Researcher: The target is a NUDIX domain-containing protein from a Dehalococcoidia bacterium.

Target sequence: MLPVLRLAPRGVEAGAGGDPGDADGMTDPEGLAREGEAYEFRDERSQDWLLSWHSPELPPPEGTRHGSDGICFTPDGSVVLVTQQGTAWEYPGGRPEGDEEWRATLVREVLEEACAVVRSATLLGYSRSVCLKGEEAGLVLVRALWCADVGLKPWRPQHETTGRMVVHPEEVLGRVRNTCEPIDRRAFHEALVARGLA

Starting minibinder: MITTLDFTQNGKDYQIVMDYDDEETLLTLRHDGKELKVLVDTADMTDDDFLDAFVEAFKNSDVFAGDEKEDQAVGAKELQELLQSR

The two are predicted to dock like this:
């Protein structure tokens, strides 16, 4: 499974309707997605999506289990990003194989894509994506988001990924591929909270 | 502040370590047991602007194409000059 082949690729910013409470594009606590609220996103294939963030304390929201992604920290507190094509950086992650659970997907994908070993992981929550318009209209996809402690192995690339970047947390939101800003900010904020940094 | 980039191009693996402050960035380039260092004035650049520009210039350069250390040093200097002229 390749993370860069996700059904909701990055694209142009969605229309202005219904984006309550977002102020700007910075990393401040303002502009974070609120629990269960829908945010619009138009992908690069001109598909319209509604995205929402869901608390880890509740069961996964309804939808197709689409995989896990990891905000992965090295022992010195840096964050690991990966790329398949060298132009878009993402958190390592991907779709489940067989019957593996959410966390097992994370562990396997982080090893495969980032050449990194998950030593511990904390569930941050879920993103739920509903395709309203486009070729994939009707899909409802759920991804689990994790904060993980990882150890780096030597870079031994797979066919799918061509790069690994280890960056300071302050650079993450400026580097990581922007899908839906309120959702992206919420996920990273929760990772910082989980690490005692926010 | 340190950013480490590992990447593969044309079946070959490379590492770039970018160690920067407000005025200068030291780049350590690694490939196949070889190491080159390039110092760049980055006082007017953001990390994102610089790294993206450097990777693009590096991909279009011949820094590790030669077999001799002297050829590689010339390539690294040319890369440094290209980046400083932007």
């Amino acid at each position: 499974m390749l993370p860069v082949l996700r059904l909701a690729p990055r694209g142009v910013e969605a229309g202005a309707g219904g984006d309550p409470g977002d102020a700007d594009g910075m990393t401040d606590p303002e502009g974070l997605a609120r629990e269960g609220e829908a945010y619009e996103f138009r992908d690069e294939r001109s598909q319209d999506w509604l995205l929402s963030w869901h608390s880890p304390e509740l069961p996964p929201p309804e939808g197709t289990r689409h995989g896990s992604d990891g905000i992965c920290f090295t022992p010195d507190g840096s964050v690991v990003l990966v790329t398949q094509q060298g132009t878009a950086w993402e958190y390592p992650g991907g779709r489940p194989e067989g019957d593996e659970e959410w966390r097992a997907t994370l562990v396997r994908e982080v090893l495969e894509e980032a050449c990194a070993v998950v030593r511990s992981a904390t569930l941050l929550g879920y993103s739920r994506s509903v395709c309203l318009k486009g070729e994939e209209a009707g899909l409802v996809l759920v991804r689990a988001l994790w904060c993980a402690d990882v150890g780096l192995k030597p870079w031994r690339p797979q066919h799918e990924t061509t790069g690994r970047m280890v960056v300071h947390p302050e650079e993450v939101l400026g580097r990581v591929r922007n899908t839906c800003e309120p959702i992206d900010r919420r996920a990273f904020h929760e990772a910082l909270v989980a690490r005692g940094l926010a | 502040m340190i950013t480490t980039l590992d990447f593969t191009q044309n079946g070959k693996d490379y590492q770039i370590v970018m160690d920067y402050d407000d005025e200068e960035t030291l780049l350590t380039l690694r490939h196949d047991g070889k190491e080159l260092k390039v110092l760049v004035d980055t006082a007017d650049m953001t990390d994102d602007d610089f790294l993206d520009a450097f990777v693009e210039a590096f991909k279009n350069s011949d820094v590790f194409a030669g077999d001799e250390k002297e050829d590689q040093a010339v390539g690294a200097k040319e890369l440094q000059e290209l980046l400083q002229s932007r």

Modeller: Every structure and change in binding described here is predicted, not measured.

Researcher: Is the starting binder improved by F7E and Y20F?

Modeller: It appears not; predicted binding is far worse. Binder F7, on strand 1, grazes target W155, T162 and G163, while Y20, on strand 2, grazes target E171. The variant has no reliable pose. Trading an aromatic ring for a charge may disrupt packing, but neither mutation is tested alone.

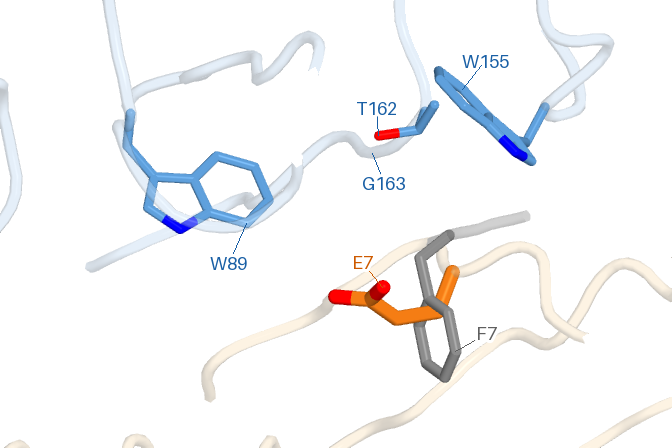
F7E laid onto the earlier pose, with the old side chain gray, the new one orange, and target W89, W155, T162 and G163 blue. Throughout, dashed lines are the polar contacts of just the one model drawn; the discussion ignores those that don't recur across predictions.

Researcher: Do T4I and F7T make a stronger binder than the start, or a weaker one?

Modeller: A weaker one, by prediction. Binder position 4, on strand 1, keeps its backbone hydrogen bond to target V166. The new T7 hydrogen-bonds to the backbone of target T162, and the pose moves. That bond may be poor compensation for the lost phenylalanine bulk.

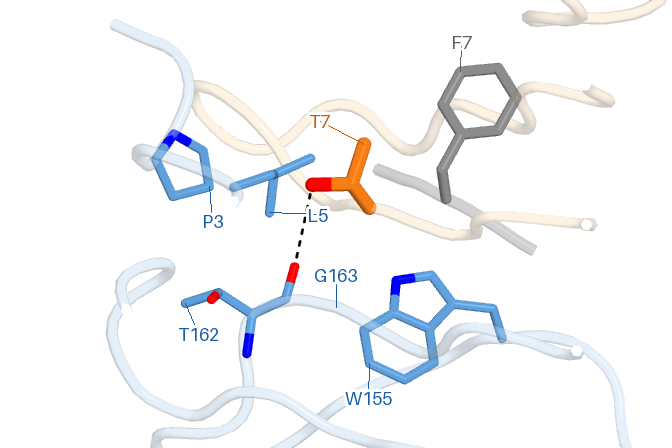
F7T with target W155, T162 and G163.

Researcher: Do H31E and V74A improve recognition of the target?

Modeller: No, predicted recognition worsens. Binder positions 31, on strand 3, and 74, on helix 3, have no lasting target contact before or after. Yet the pose changes, and binder M1 and T3 lose their packing against target E171 and M165, respectively. The effect may travel through the binder's fold.

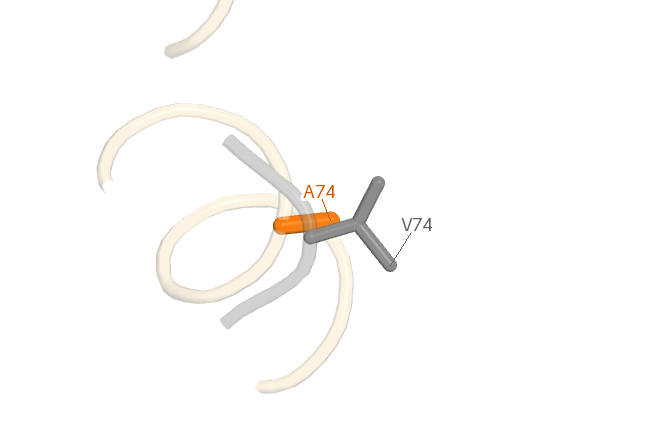
V74A, with the old binder laid onto the new pose and no target residue close enough to draw.

Researcher: If built, would a variant with T4K and D13N outbind the start?

Modeller: Probably not; they are predicted to be about even. Despite a shifted pose, binder K4 keeps the backbone bond to target V166, and N13, on strand 2, rests against target W155 as aspartate does. Neither contact seems to depend on charge.

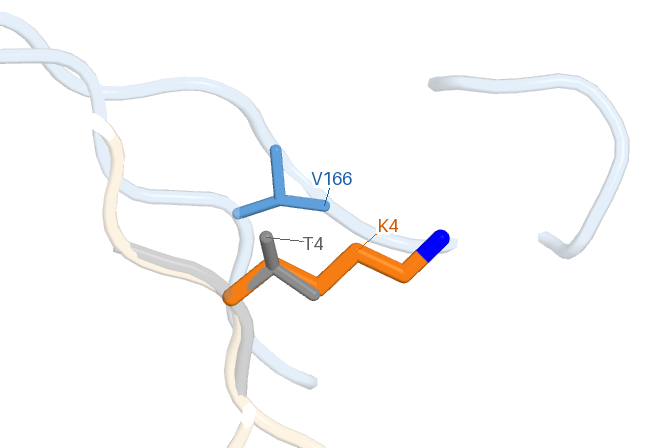
T4K with target V166.

Researcher: Is the binder improved by E78D?

Modeller: It appears not; predicted binding hardly changes. The pose moves, but neither the longer nor the shorter acid at this helix 3 position steadily engages the target. The start remains the best design so far.

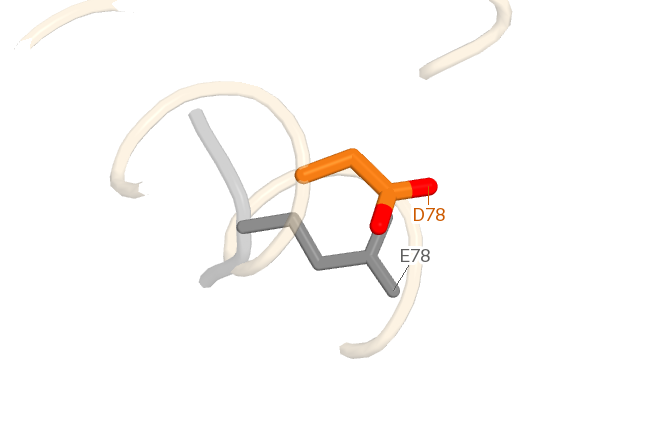
E78D, with the old binder laid onto the new pose and no target residue within drawing range.

Researcher: Which better describes the variant with L5A and Y20R, stronger or weaker?

Modeller: Far weaker in the prediction, with no dependable pose. Binder L5, on strand 1, lies against target W89 and M165, and alanine is probably too small for that hydrophobic patch. Arginine also adds charge at binder position 20, near target E171, so the blame cannot be divided.

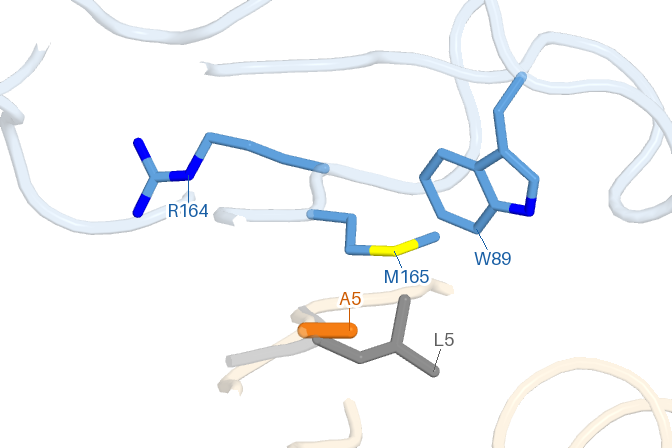
L5A with target W89, R164 and M165.

Researcher: Do F7K and D13N confer better recognition?

Modeller: No, predicted recognition is much worse. The pose shifts, though binder N13 still lies against target W155. K7 brushes the same target residues as phenylalanine, plus G86. Since D13N appears in an earlier neutral step, suspicion falls on lysine, whose charge may suit this spot poorly.

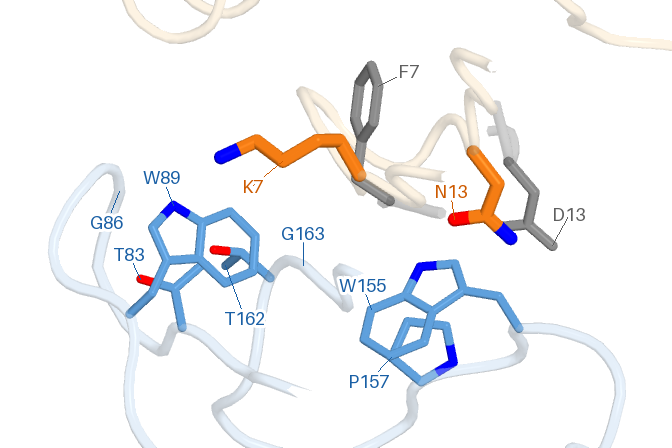
F7K and D13N, with the old binder laid onto the new pose, beside target residues including G86, W155, T162 and G163.

Researcher: Would a variant built with D47G and Q72F beat the start?

Modeller: Most likely, yes; it is predicted to bind better. Binder D47, in a loop, sits near target E171, so glycine plausibly relieves repulsion between acids. Neither G47 nor either residue at 72, on helix 3, holds a target contact. Elsewhere, binder E78 gains a hydrogen bond to target W89, and binder E78 and E81 form salt bridges with target R175. Either mutation could contribute, and both carry forward.

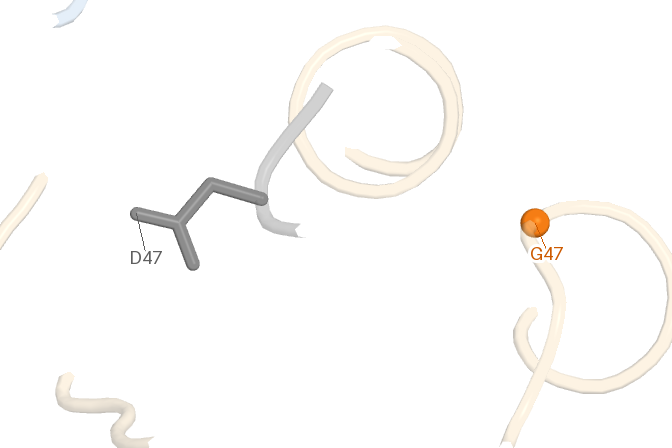
D47G, with the old binder laid onto the new pose and no target residue near enough to show.

Researcher: Is this new design improved by T4D and L79H?

Modeller: It appears not; predicted binding falls sharply, and no pose is trustworthy. Beforehand, binder T4 pairs with the backbone of target V166, and L79, on helix 3, skims target M165. Aspartate tends to destabilize strands, and histidine may spoil hydrophobic packing; either could be responsible.

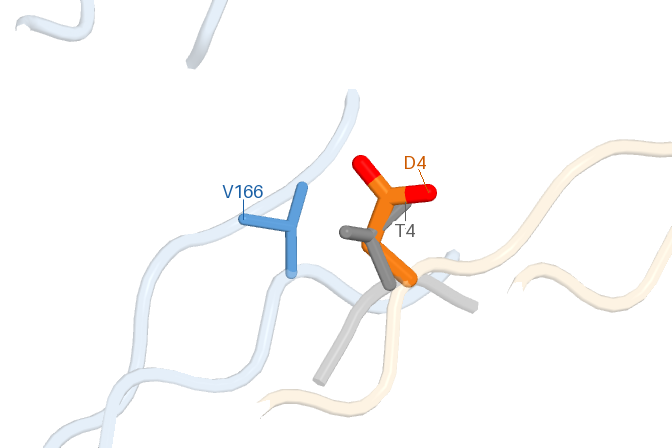
T4D laid onto the earlier pose, with target V166.

Researcher: Is the K69I variant stronger or weaker than the best design so far?

Modeller: Stronger, as modelled, so K69I is kept. Neither residue at this helix 3 position steadily touches the target, but the binder repositions. Its Y20 gains a hydrogen bond to target E171, its E24 a salt bridge to target R6, and its K37 packing against target V4. The benefit seems indirect.

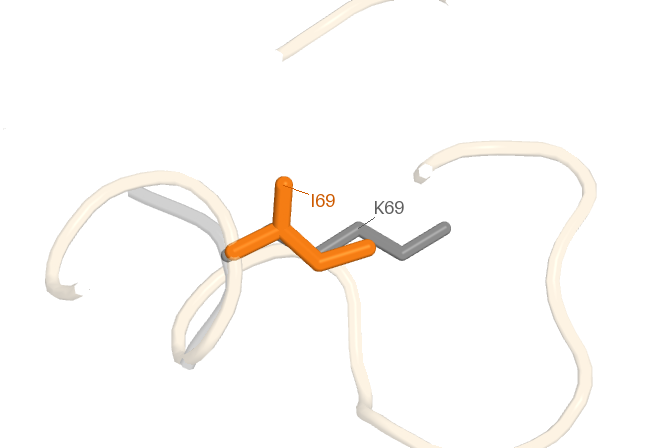
K69I, with the old binder laid onto the new pose and no target residue close enough to draw.

Researcher: Do T4Q and Y20F improve recognition?

Modeller: No, predicted recognition is essentially unaffected, and neither is kept. Binder Q4 retains the backbone bond to target V166, while F20, lacking the hydroxyl, loses the bond to target E171. Binder A53, F54 and L82 also leave target P9, L7 and V167, respectively. These contacts seem dispensable here, unless glutamine compensates.

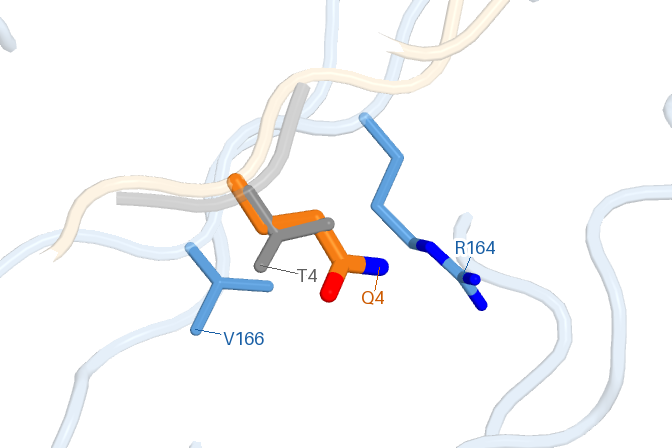
T4Q with target R164 and V166.

Researcher: Assuming it were built, would a variant with L39M and G47S beat the best design so far?

Modeller: Probably not; it is expected to fall far short. Binder L39, on strand 4, makes backbone bonds with target L5 and L7 and leans on target R6; M39 loses all of that. Binder position 47 goes from grazing target E13 to grazing E171. In the altered pose, binder D48 forms a salt bridge with target R175 but nears the like-charged E171, and binder Y20, V40 and D41 lose contacts. Either mutation might drive this rearrangement.

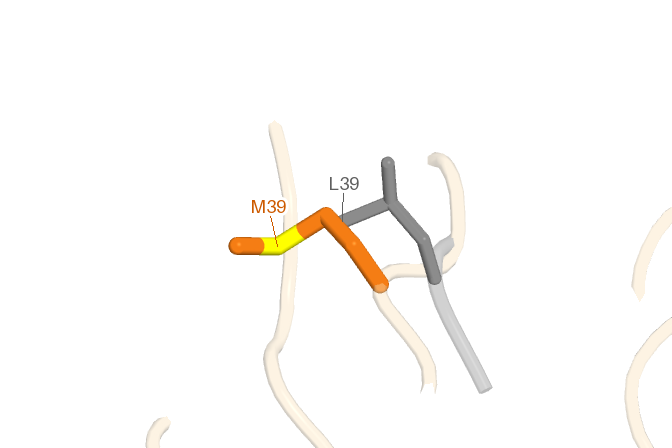
L39M, with the old binder laid onto the new pose and no target residue within drawing range.

Researcher: Is the binder improved by Q9R and E78D?

Modeller: It appears so; predicted binding improves, and both carry forward. Binder position 9, on strand 1, has no stable target contact either way. Binder D78 keeps glutamate's packing and hydrogen bond with target W89 and its salt bridge with target R175, and adds a backbone hydrogen bond to R175. Though neutral earlier, the shorter acid may fit better now that helix 3 engages the target, but Q9R could also contribute.

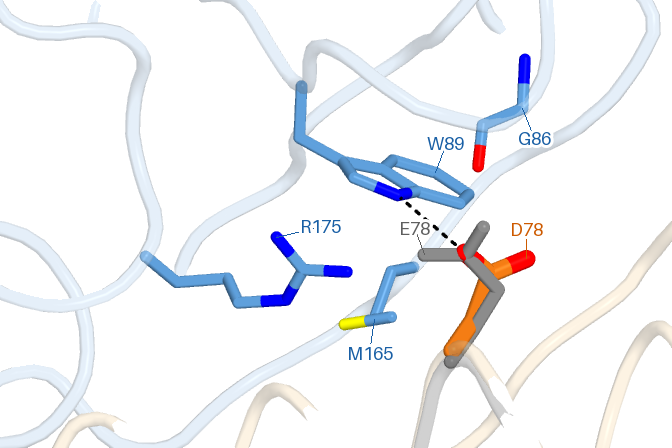
E78D with target G86, W89, M165 and R175.

Researcher: Do F7L and L79I make that design stronger or weaker?

Modeller: Weaker, in the prediction. Binder L7 keeps phenylalanine's light contacts, while I79 loses the slight touch on target M165. Binder A53 and L82 gain packing against target L7 and M165, respectively, but binder D78 loses its hydrogen bonds to target W89 and R175. Beta-branched isoleucine may disturb helix 3, or the missing ring may matter.

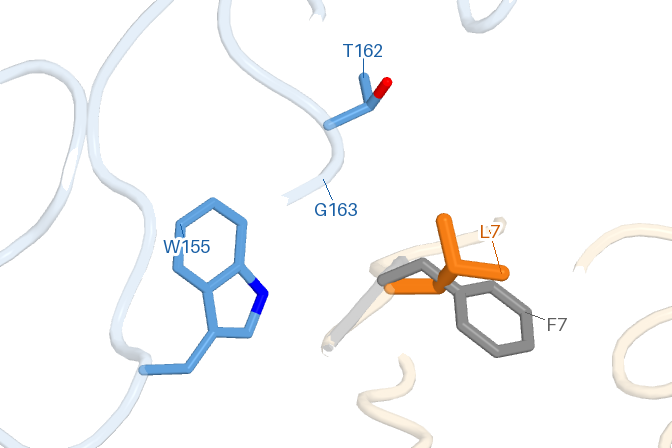
F7L, with the old binder laid onto the new pose, beside target W155, T162 and G163.

Researcher: Does T8V confer improved recognition?

Modeller: No, predicted recognition is far worse. On strand 1, valine keeps the backbone bond to target T162 and sits against target W155 and P157, but loses threonine's hydrogen bond to W155. The pose moves, and binder D13 comes off W155 too. The two side chains are similar in shape, which suggests the hydroxyl is what matters.

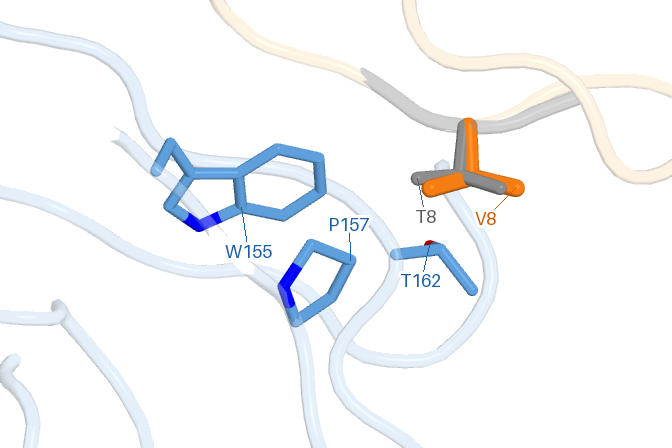
T8V, with the old binder laid onto the new pose, beside target W155, P157 and T162.

Researcher: If the L5K variant were built, would it beat the best design so far?

Modeller: Probably not; predicted binding is much poorer, with no credible pose. Binder L5 nestles against target W89 and M165, and lysine would presumably have to bury a charge on that hydrophobic surface.

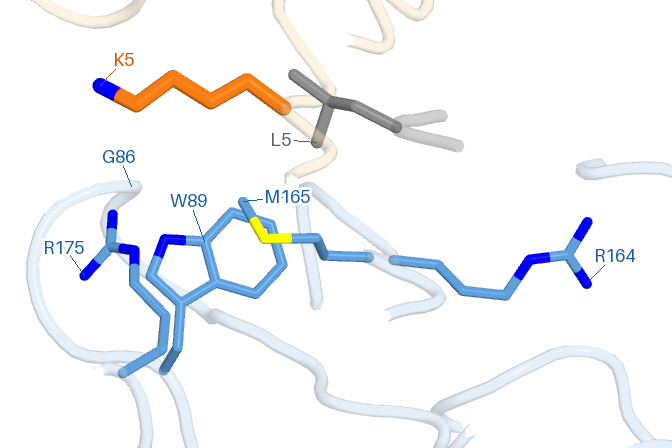
L5K laid onto the earlier pose, with target residues including W89, R164, M165 and R175.

Researcher: Which design is best overall?

Modeller: The one carrying Q9R, D47G, K69I, Q72F and E78D. It is predicted to bind far better than the start, with a confidently modelled interface.

Final sequence: MITTLDFTRNGKDYQIVMDYDDEETLLTLRHDGKELKVLVDTADMTGDDFLDAFVEAFKNSDVFAGDEIEDFAVGAKDLQELLQSR

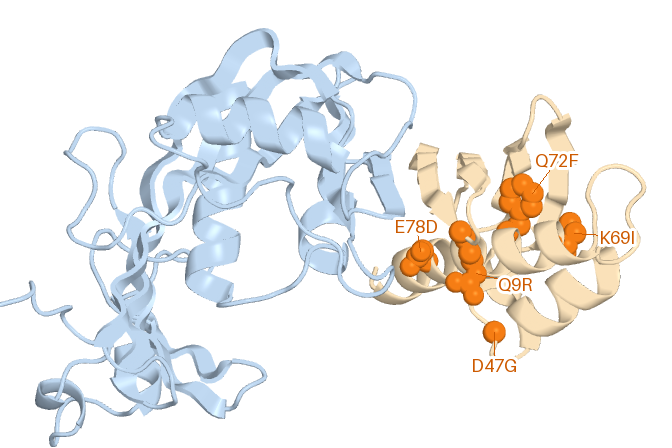
The whole final complex, with the target pale blue, the binder pale orange and side chains that differ from the start as orange spheres.

Researcher: What does this target want from a binder?

Modeller: The predictions favor a strand whose positions 4, 6 and 8 pair with the backbone of target V166, R164 and T162. Along it, they favor hydrophobic L5 against target W89 and M165, and T8 hydrogen-bonded to target W155, while binder D6 forms a salt bridge with target R164. Binder position 4 tolerates lysine or glutamine. F7 seems worth keeping, since every replacement fares worse, though always alongside another mutation.

On helix 3, they favor acids at binder positions 78 and 81 facing target R175, with D78 also engaging target W89. Binder L82 covers target V167, E171 and R175, and binder Y20 and R86 give target E171 polar partners.

They argue against lysine at binder position 5, losing the hydroxyl at 8 and, less certainly, acids beside target E171. Positions away from the interface also deserve care, since mutations there can move the pose and change predicted binding in either direction.